Substitutions in a minibinder against a tail assembly chaperone E/41/14-like protein

The target was a tail assembly chaperone E/41/14-like protein from Camelimonas lactis, or possibly one domain of it. Its site was mostly helical, combining nonpolar side chains with charged ones, and included a few loop residues. All structures and binding outcomes were computed from models, and none was measured.

Target sequence: MNSVTLSKPVTVSGQTYTTLTLREPKARDLLAGDHVTGETRKSYALMASLCDVELAVIEELALPDLQAVSEAFAAAMGNGQPPAGAGASQ

Starting 80-residue binder: SETPREKRRRLRRRAYRIVRRVLRELGYSSSEIREALALPLVQMLIKLFVHIMAGGSDGESDEEIEAIFEEALRRRFARR

The predicted pose of the binder on its target:
Amino acid sequence: MNSVTLSKPVTVSGQTYTTLTLREPKARDLLAGDHVTGETRKSYALMASLCDVELAVIEELALPDLQAVSEAFAAAMGNGQPPAGAGASQ
Amino acid sequence: SETPREKRRRLRRRAYRIVRRVLRELGYSSSEIREALALPLVQMLIKLFVHIMAGGSDGESDEEIEAIFEEALRRRFARR
């Protein structure tokens, strides 16, 4: 279970989020955000899909929280990614 | 037999082949494909693909998952 506690809670559509939890991905998550304009916003849509939240929740995150969610996404997919410079993992 | 780590590496190589093939079919040059592979969006899609393929799916075969990955790439990189 990958959870991120937000340093600054986010309120969207009357719902306040203090923690975001990434679920196990499904094949349909690959298509999340295909209707969203912008490469960055498409990336946010993938994170939103795994957190089961609206895209706006990811868009309203404070920058440190967005980075934490991005890191949690990467960790969930790679079982703890190697540090930069440990090899050509990318 | 193949370890889980070896399987993920094989699947990652396969994901790269698929990205290159699909983007080439869409008309991108080799330099544009290298740039696309460096994009955070594409790396996120690759990581999702590898994870789903390695961990199984909601009843989809490997071929169905690959087709969805290809479609995700085509929808995001379609040219005018």
């Amino acid at each position: 279970m990958n959870s991120v506690t937000l340093s600054k809670p986010v309120t969207v559509s009357g719902q306040t989020y203090t923690t975001l939890t990434l679920r196990e991905p499904k094949a349909r998550d690959l298509l999340a955000g295909d209707h969203v304009t912008g490469e960055t916003r498409k990336s946010y849509a993938l994170m939103a899909s795994l957190c089961d939240v609206e895209l706006a929740v990811i868009e309203e995150l404070a920058l440190p929280d967005l980075q934490a969610v991005s890191e949690a996404f990467a960790a969930a997919m790679g079982n703890g990614q190697p540090p930069a410079g440990a090899g050509a993992s990318q | 037999s193949e370890t889980p780590r070896e399987k993920r590496r094989r699947l990652r190589r396969r994901a790269y082949r698929i990205v290159r093939r699909v983007l080439r079919e869409l008309g991108y040059s080799s330099s544009e494909i290298r740039e696309a592979l460096a994009l955070p969006l594409v790396q996120m899609l690759i990581k999702l693909f590898v994870h789903i393929m390695a961990g199984g799916s909601d009843g989809e075969s490997d071929e169905e998952i690959e087709a969805i990955f290809e479609e995700a790439l085509r929808r995001r990189f379609a040219r005018r």

The binder approached mainly through its third and fourth helices. Each mutant was compared with the parent, meaning the best design up to that point. Substitutions always refer to the binder.

D58N removed the charge from a loop residue that only grazed the target's K26. Predicted affinity turned out essentially unchanged, and the parent was kept. N58 made no steady contact, suggesting that the aspartate had contributed little.

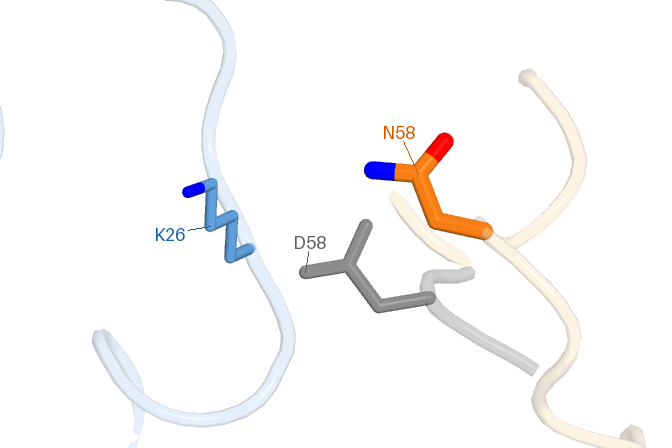
D58N beside target K26, with the old side chain in gray, the new one in orange and target residues in blue. Dashes in these pictures mark polar contacts in a single prediction; the text counts only contacts that most of the models share.

F69V shortened a helix 4 residue that rested on the target's L30. What followed for predicted binding was a large impairment. V69 still reached L30, while the binder's A72 and R75 lost their contacts with target L30 and L31, respectively. The ring may have filled space or supported helix 4 in a way valine could not.

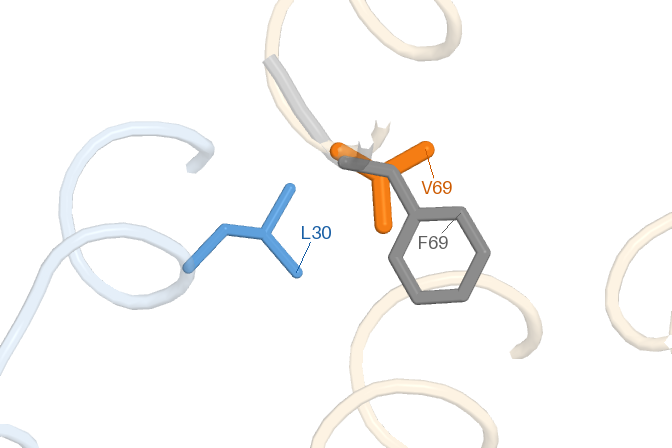
F69V with target L30.

L39R and L45R were made together. Loop residue L39 had lain against the target's E39, and L45 in helix 3 against its L30 and L46. Modelled binding dropped sharply. R39 hardly reached E39, and R45 traded its nonpolar packing for hydrogen bonds to the target backbone at L30 and A32. Placing a charge among leucines was probably costly, although neither substitution was tested alone.

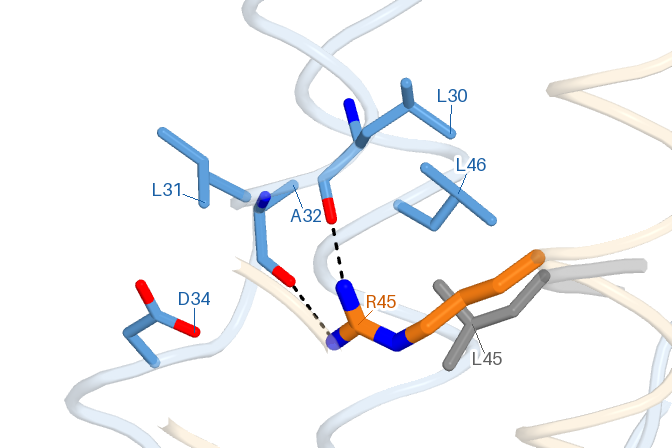
L45R with target L30, L31, A32, D34 and L46.

K47L replaced a helix 3 lysine that leaned on the target's M77. It was a predicted winner for binding, and the mutant became the parent. L47 touched the same methionine, so the contacts alone did not explain the gain. Leucine may have suited this nonpolar neighbor better than a charged side chain, which prefers to stay in water.

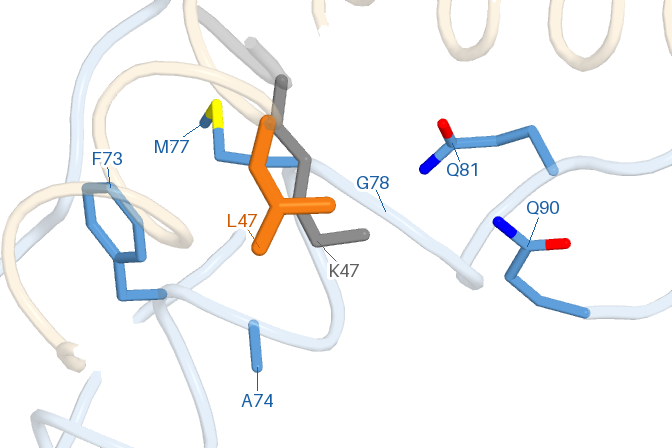
K47L with target F73, A74, M77 and G78.

I68W enlarged a helix 4 residue that touched the target's A27, L30 and L31. The modelled interaction lost much of its strength against the parent. W68 kept A27 and L31 and reached R28, but no longer touched L30. The rigid indole was probably too bulky to settle where isoleucine had.

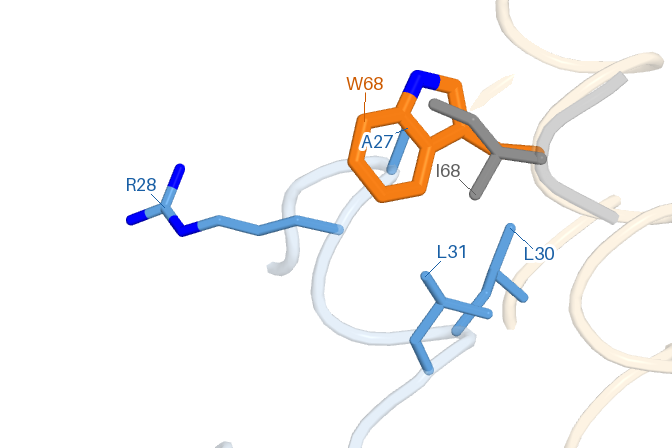
I68W with target A27, R28, L30 and L31.

M44I and I52V were combined in helix 3, where M44 had contacted the target's S43, L46 and F73, and I52 its P25, K26 and L30. Introduced together, they gave a severely compromised predicted affinity. The mutant could not be placed on the target with confidence, so its contacts were unknown. Both side chains had lost reach, but the effect could not be assigned to either.

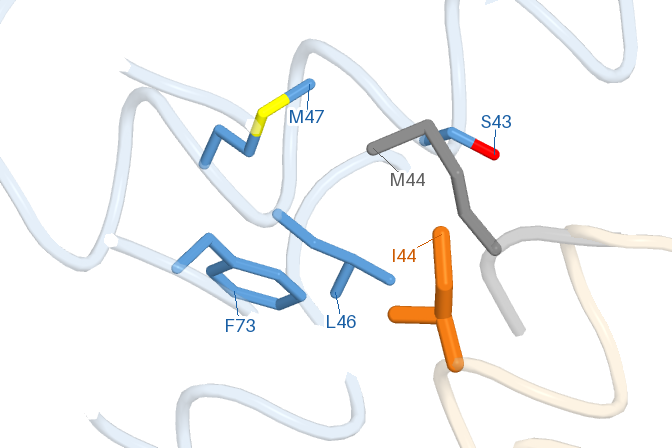
M44I with target S43, L46, M47 and F73.

R75F replaced a helix 4 arginine that lay against the target's L31 and D34 and formed a salt bridge with the latter. Predicted affinity turned out lower. F75 touched only D34, and a ring with no hydrogen-bonding group was probably a poor partner for that acidic residue.

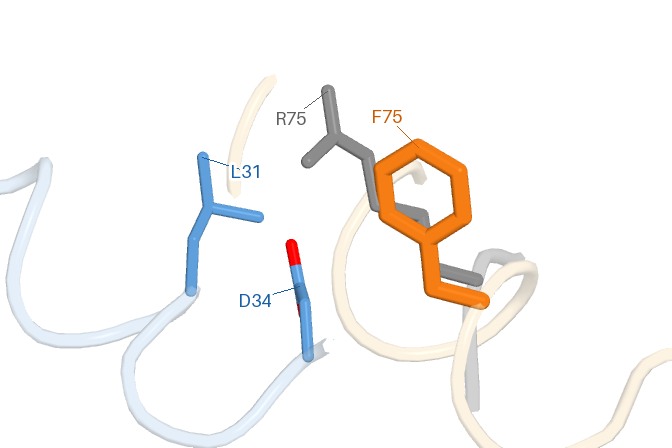
R75F with target L31 and D34.

H51M altered a helix 3 histidine that hydrogen-bonded to the target's E24 and packed against its P25 and M77. The predicted consequence was a large impairment. M51 touched P25, A76 and M77, and other binder residues gained nonpolar contacts, but the bond to E24 was gone. Extra packing apparently did not compensate for leaving the glutamate without its partner.

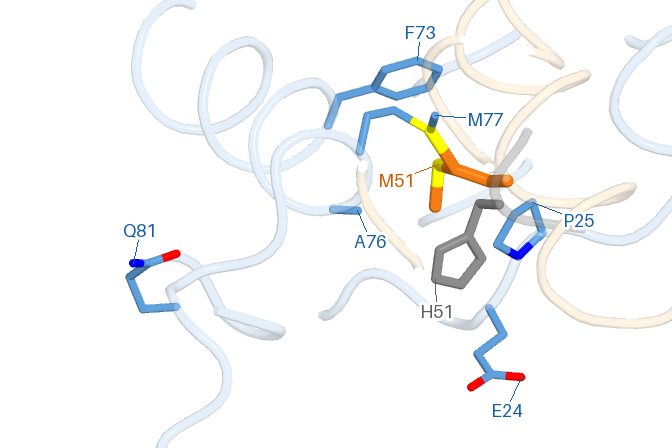
H51M with target E24, P25, A76 and M77.

L41Y placed an aromatic residue in helix 3, where leucine had touched the target's K42 and L46. Modelled binding rose, and the mutant became the parent. Y41 kept both contacts, added G33 and formed a backbone hydrogen bond to S43. The binder's R76 also gained a salt bridge with target E39, although some helix 4 contacts with target L30 and L31 lapsed. The broader side chain probably covered this part of the site more fully.

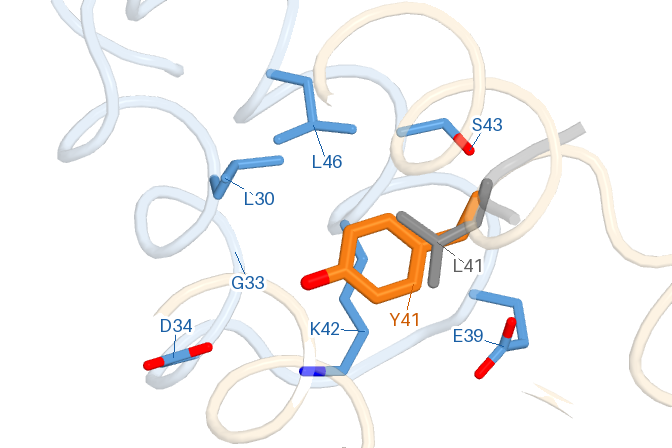
L41Y with target G33, E39, K42, S43 and L46.

Y41P then replaced that tyrosine, with its contacts to the target's G33, K42, S43 and L46. It was a predicted loser by a wide margin. P41 touched only E39 and K42, and the salt bridge from binder R76 disappeared. Proline has neither the reach of tyrosine nor a backbone NH to donate, and both deficits may have mattered.

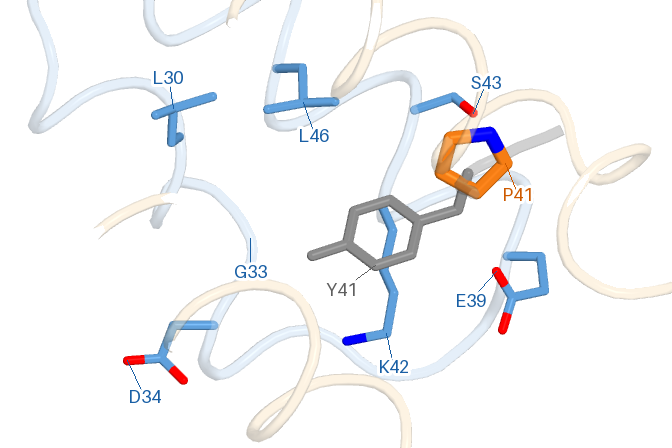
Y41P with target G33, E39, K42, S43 and L46.

L48M was paired with I65L. L48 in helix 3 had contacted the target's P25, L30, L46, L50, F73 and M77, whereas I65 in helix 4 only skimmed A27 and L30. The modelled interaction kept roughly the strength of the parent, which was retained. M48 lost P25 and L50 but gained D29, and L65 rested on A27. Both substitutions preserved nonpolar character and approximate size, which probably explained the tolerance.

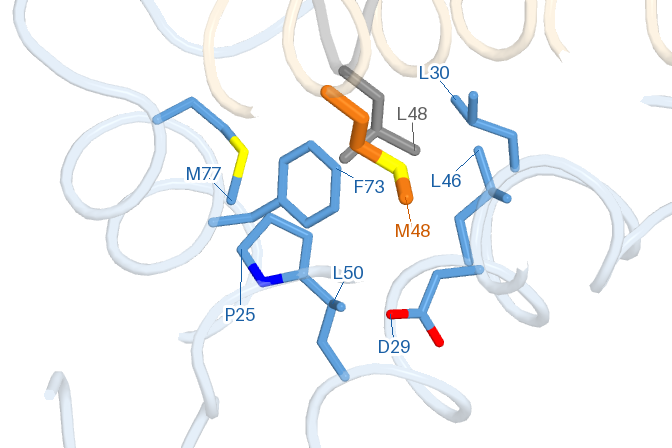
L48M with target P25, D29, L30, L46, L50, F73 and M77.

I68K and R75H were combined in helix 4. I68 had touched the target's A27, L30 and L31, and R75 had formed a salt bridge with its D34. The pair gave an improved predicted affinity and was carried forward. K68 kept the isoleucine's contacts and added R28, while H75 lay against D34 and hydrogen-bonded to its backbone. Binder E60 also gained a hydrogen bond to the backbone of target A27. A flexible lysine may have fitted where tryptophan had not, and histidine offered polarity that phenylalanine lacked, but their separate contributions were unknown.

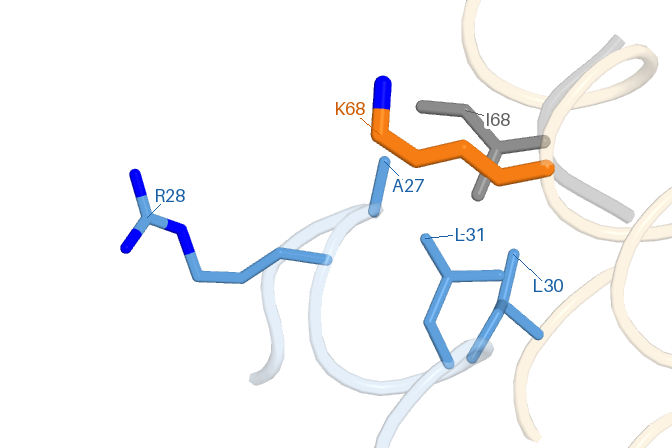
I68K with target A27, R28, L30 and L31.

H51L again replaced the histidine that bonded to the target's E24 and touched its P25 and M77. Predicted affinity turned out lower. Like methionine before it, L51 packed against P25, A76 and M77 but offered nothing to E24, supporting the inference that the hydrogen bond mattered.

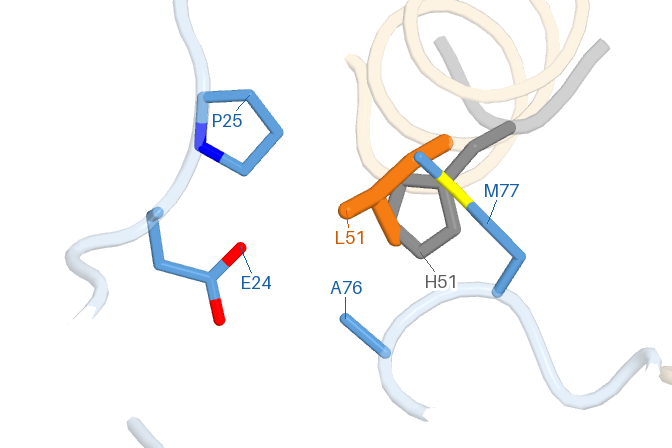
H51L with target E24, P25, A76 and M77.

L47W and I52D changed helix 3 together. In this parent L47 rested on the target's A74, and I52 on its P25, K26 and L30. Predicted binding was greatly impaired, and no reliable bound arrangement emerged. Tryptophan may have crowded the interface, or aspartate may have been unwelcome beside proline and leucine, but the mutant could not distinguish these explanations.

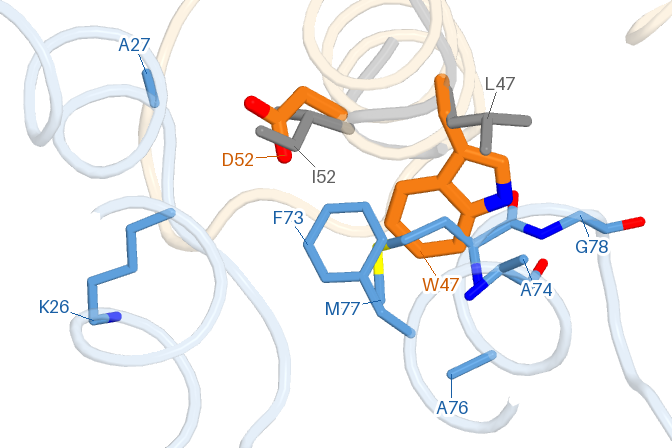
L47W and I52D laid onto the earlier design's pose, with target K26, A27, F73, A74 and M77.

E71V replaced a helix 4 glutamate that touched the target's L31 and sat near the like charge of its D34. Modelled binding stayed about level, and the parent was kept. V71 maintained the L31 contact without the charge, suggesting that any repulsion had been minor.

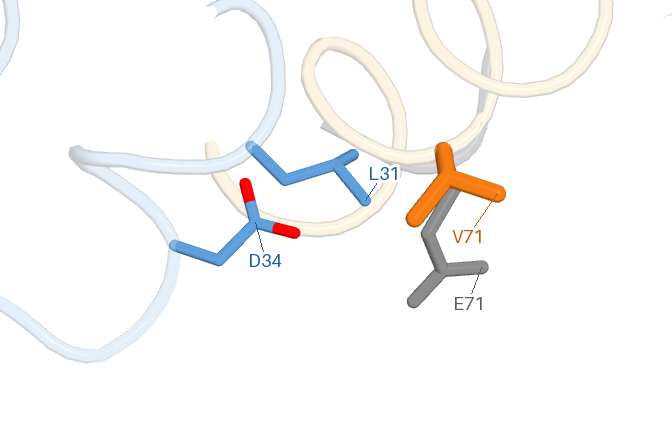
E71V with target L31 and D34.

S57G removed a loop side chain that had no steady contact with the target. It was predicted to be neutral for binding and was not adopted. G57 likewise made no lasting contact, and although neighboring D58 now touched target K26, this part of the loop appeared to matter little.

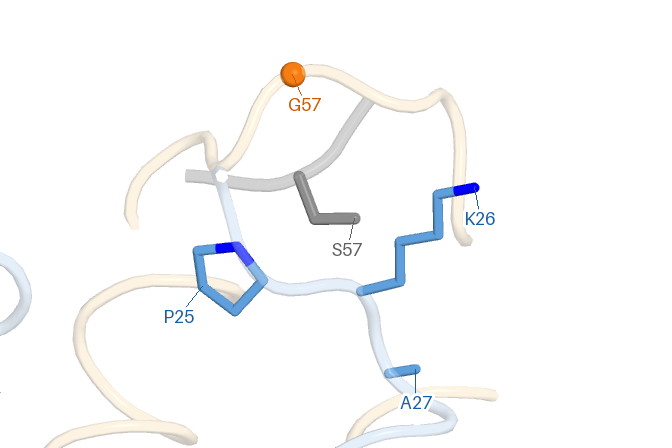
S57G near target P25, K26 and A27.

M44I was next made alone, at a methionine that now contacted the target's S43, L46, M47 and F73. The modelled interaction lost strength against the parent. I44 missed M47, binder L39 left target E39, and Y41 lost its backbone hydrogen bond to target S43. The shorter, branched side chain probably fitted less well and disturbed its neighbors. It may therefore have contributed to the larger loss seen with I52V in an earlier parent.

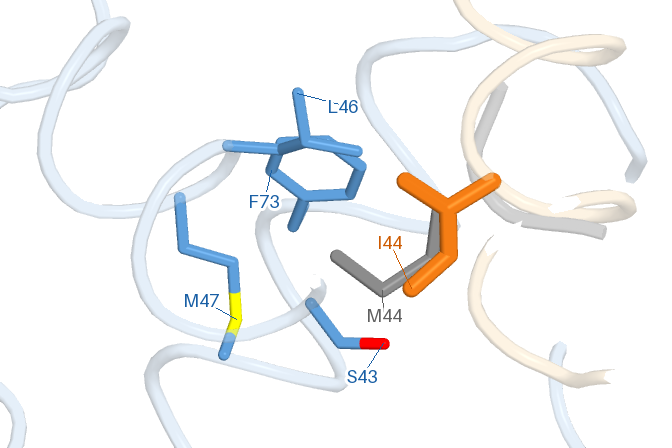
M44I with target S43, L46, M47 and F73.

E60V replaced a loop glutamate that touched the target's A27 and hydrogen-bonded to its backbone. Predicted affinity was roughly conserved, and the parent was retained. V60 only brushed A27, so the lost bond had probably been worth little, as is common where water can take a partner's place.

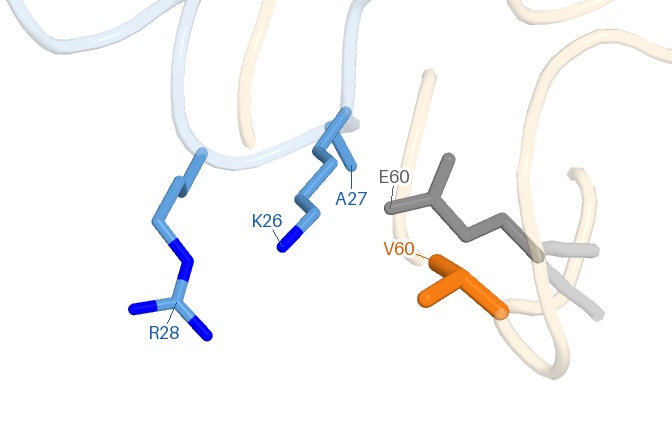
E60V with target K26, A27 and R28.

L47Q was combined with A72D. L47 had rested on the target's A74, while A72 in helix 4 lay at the fringe of its L30, L31 and D34. Predicted affinity turned out much lower. Q47 touched M77 instead, D72 brought a negative charge close to D34, and binder Y41 lost its bond to target S43. Charge repulsion and reduced nonpolar character at position 47 were both plausible causes, but neither was isolated.

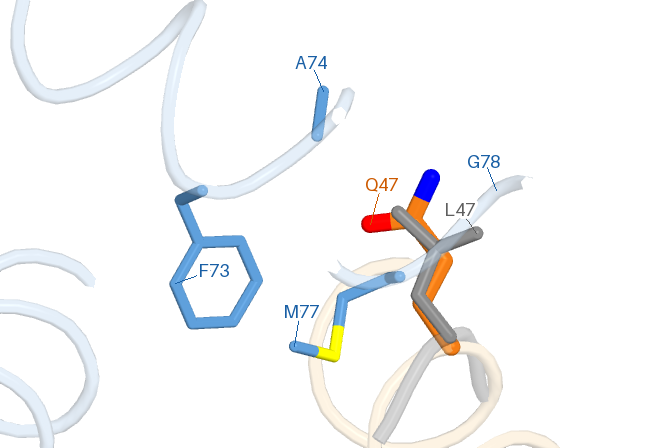
L47Q with target F73, A74, M77 and G78.

The best design overall carried L41Y, K47L, I68K and R75H. Its predicted binding was far better than that of the starting binder, and its interface was modelled with confidence.

Final sequence: SETPREKRRRLRRRAYRIVRRVLRELGYSSSEIREALALPYVQMLILLFVHIMAGGSDGESDEEIEAKFEEALRHRFARR

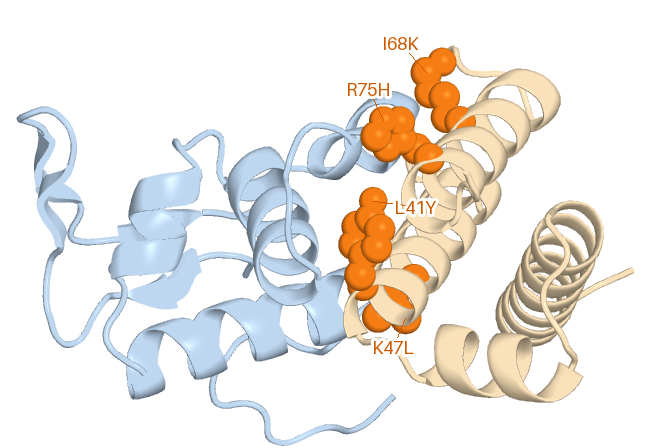
The final complex, with the target in pale blue, the binder in pale orange and side chains that differ from the start as orange spheres.

The predictions favored a nonpolar face on helix 3, with M44, L45, L48 and I52 covering the target's P25, L30, L46 and F73. Methionine was preferred to isoleucine at 44 and was tolerated at 48 in a double mutant. Leucine was preferred to lysine at 47, near target A74 and M77. On either side of this face, the models favored tyrosine at 41 against target G33, K42 and L46, and histidine at 51 as a hydrogen-bonding partner for target E24.

On helix 4, the predictions favored a large ring at 69 against target L30, together with a flexible lysine at 68 and a polar histidine at 75 beside target D34, the last two supported only as a pair. Positions 57, 58, 60 and 71 were indifferent to the substitutions tried. The models disfavored proline at 41, nonpolar replacements at 51, tryptophan at 68, valine at 69 and phenylalanine at 75. On the weaker evidence of double mutants, they also argued against charges at 45 or 52 and an acidic residue at 72, next to the target's D34.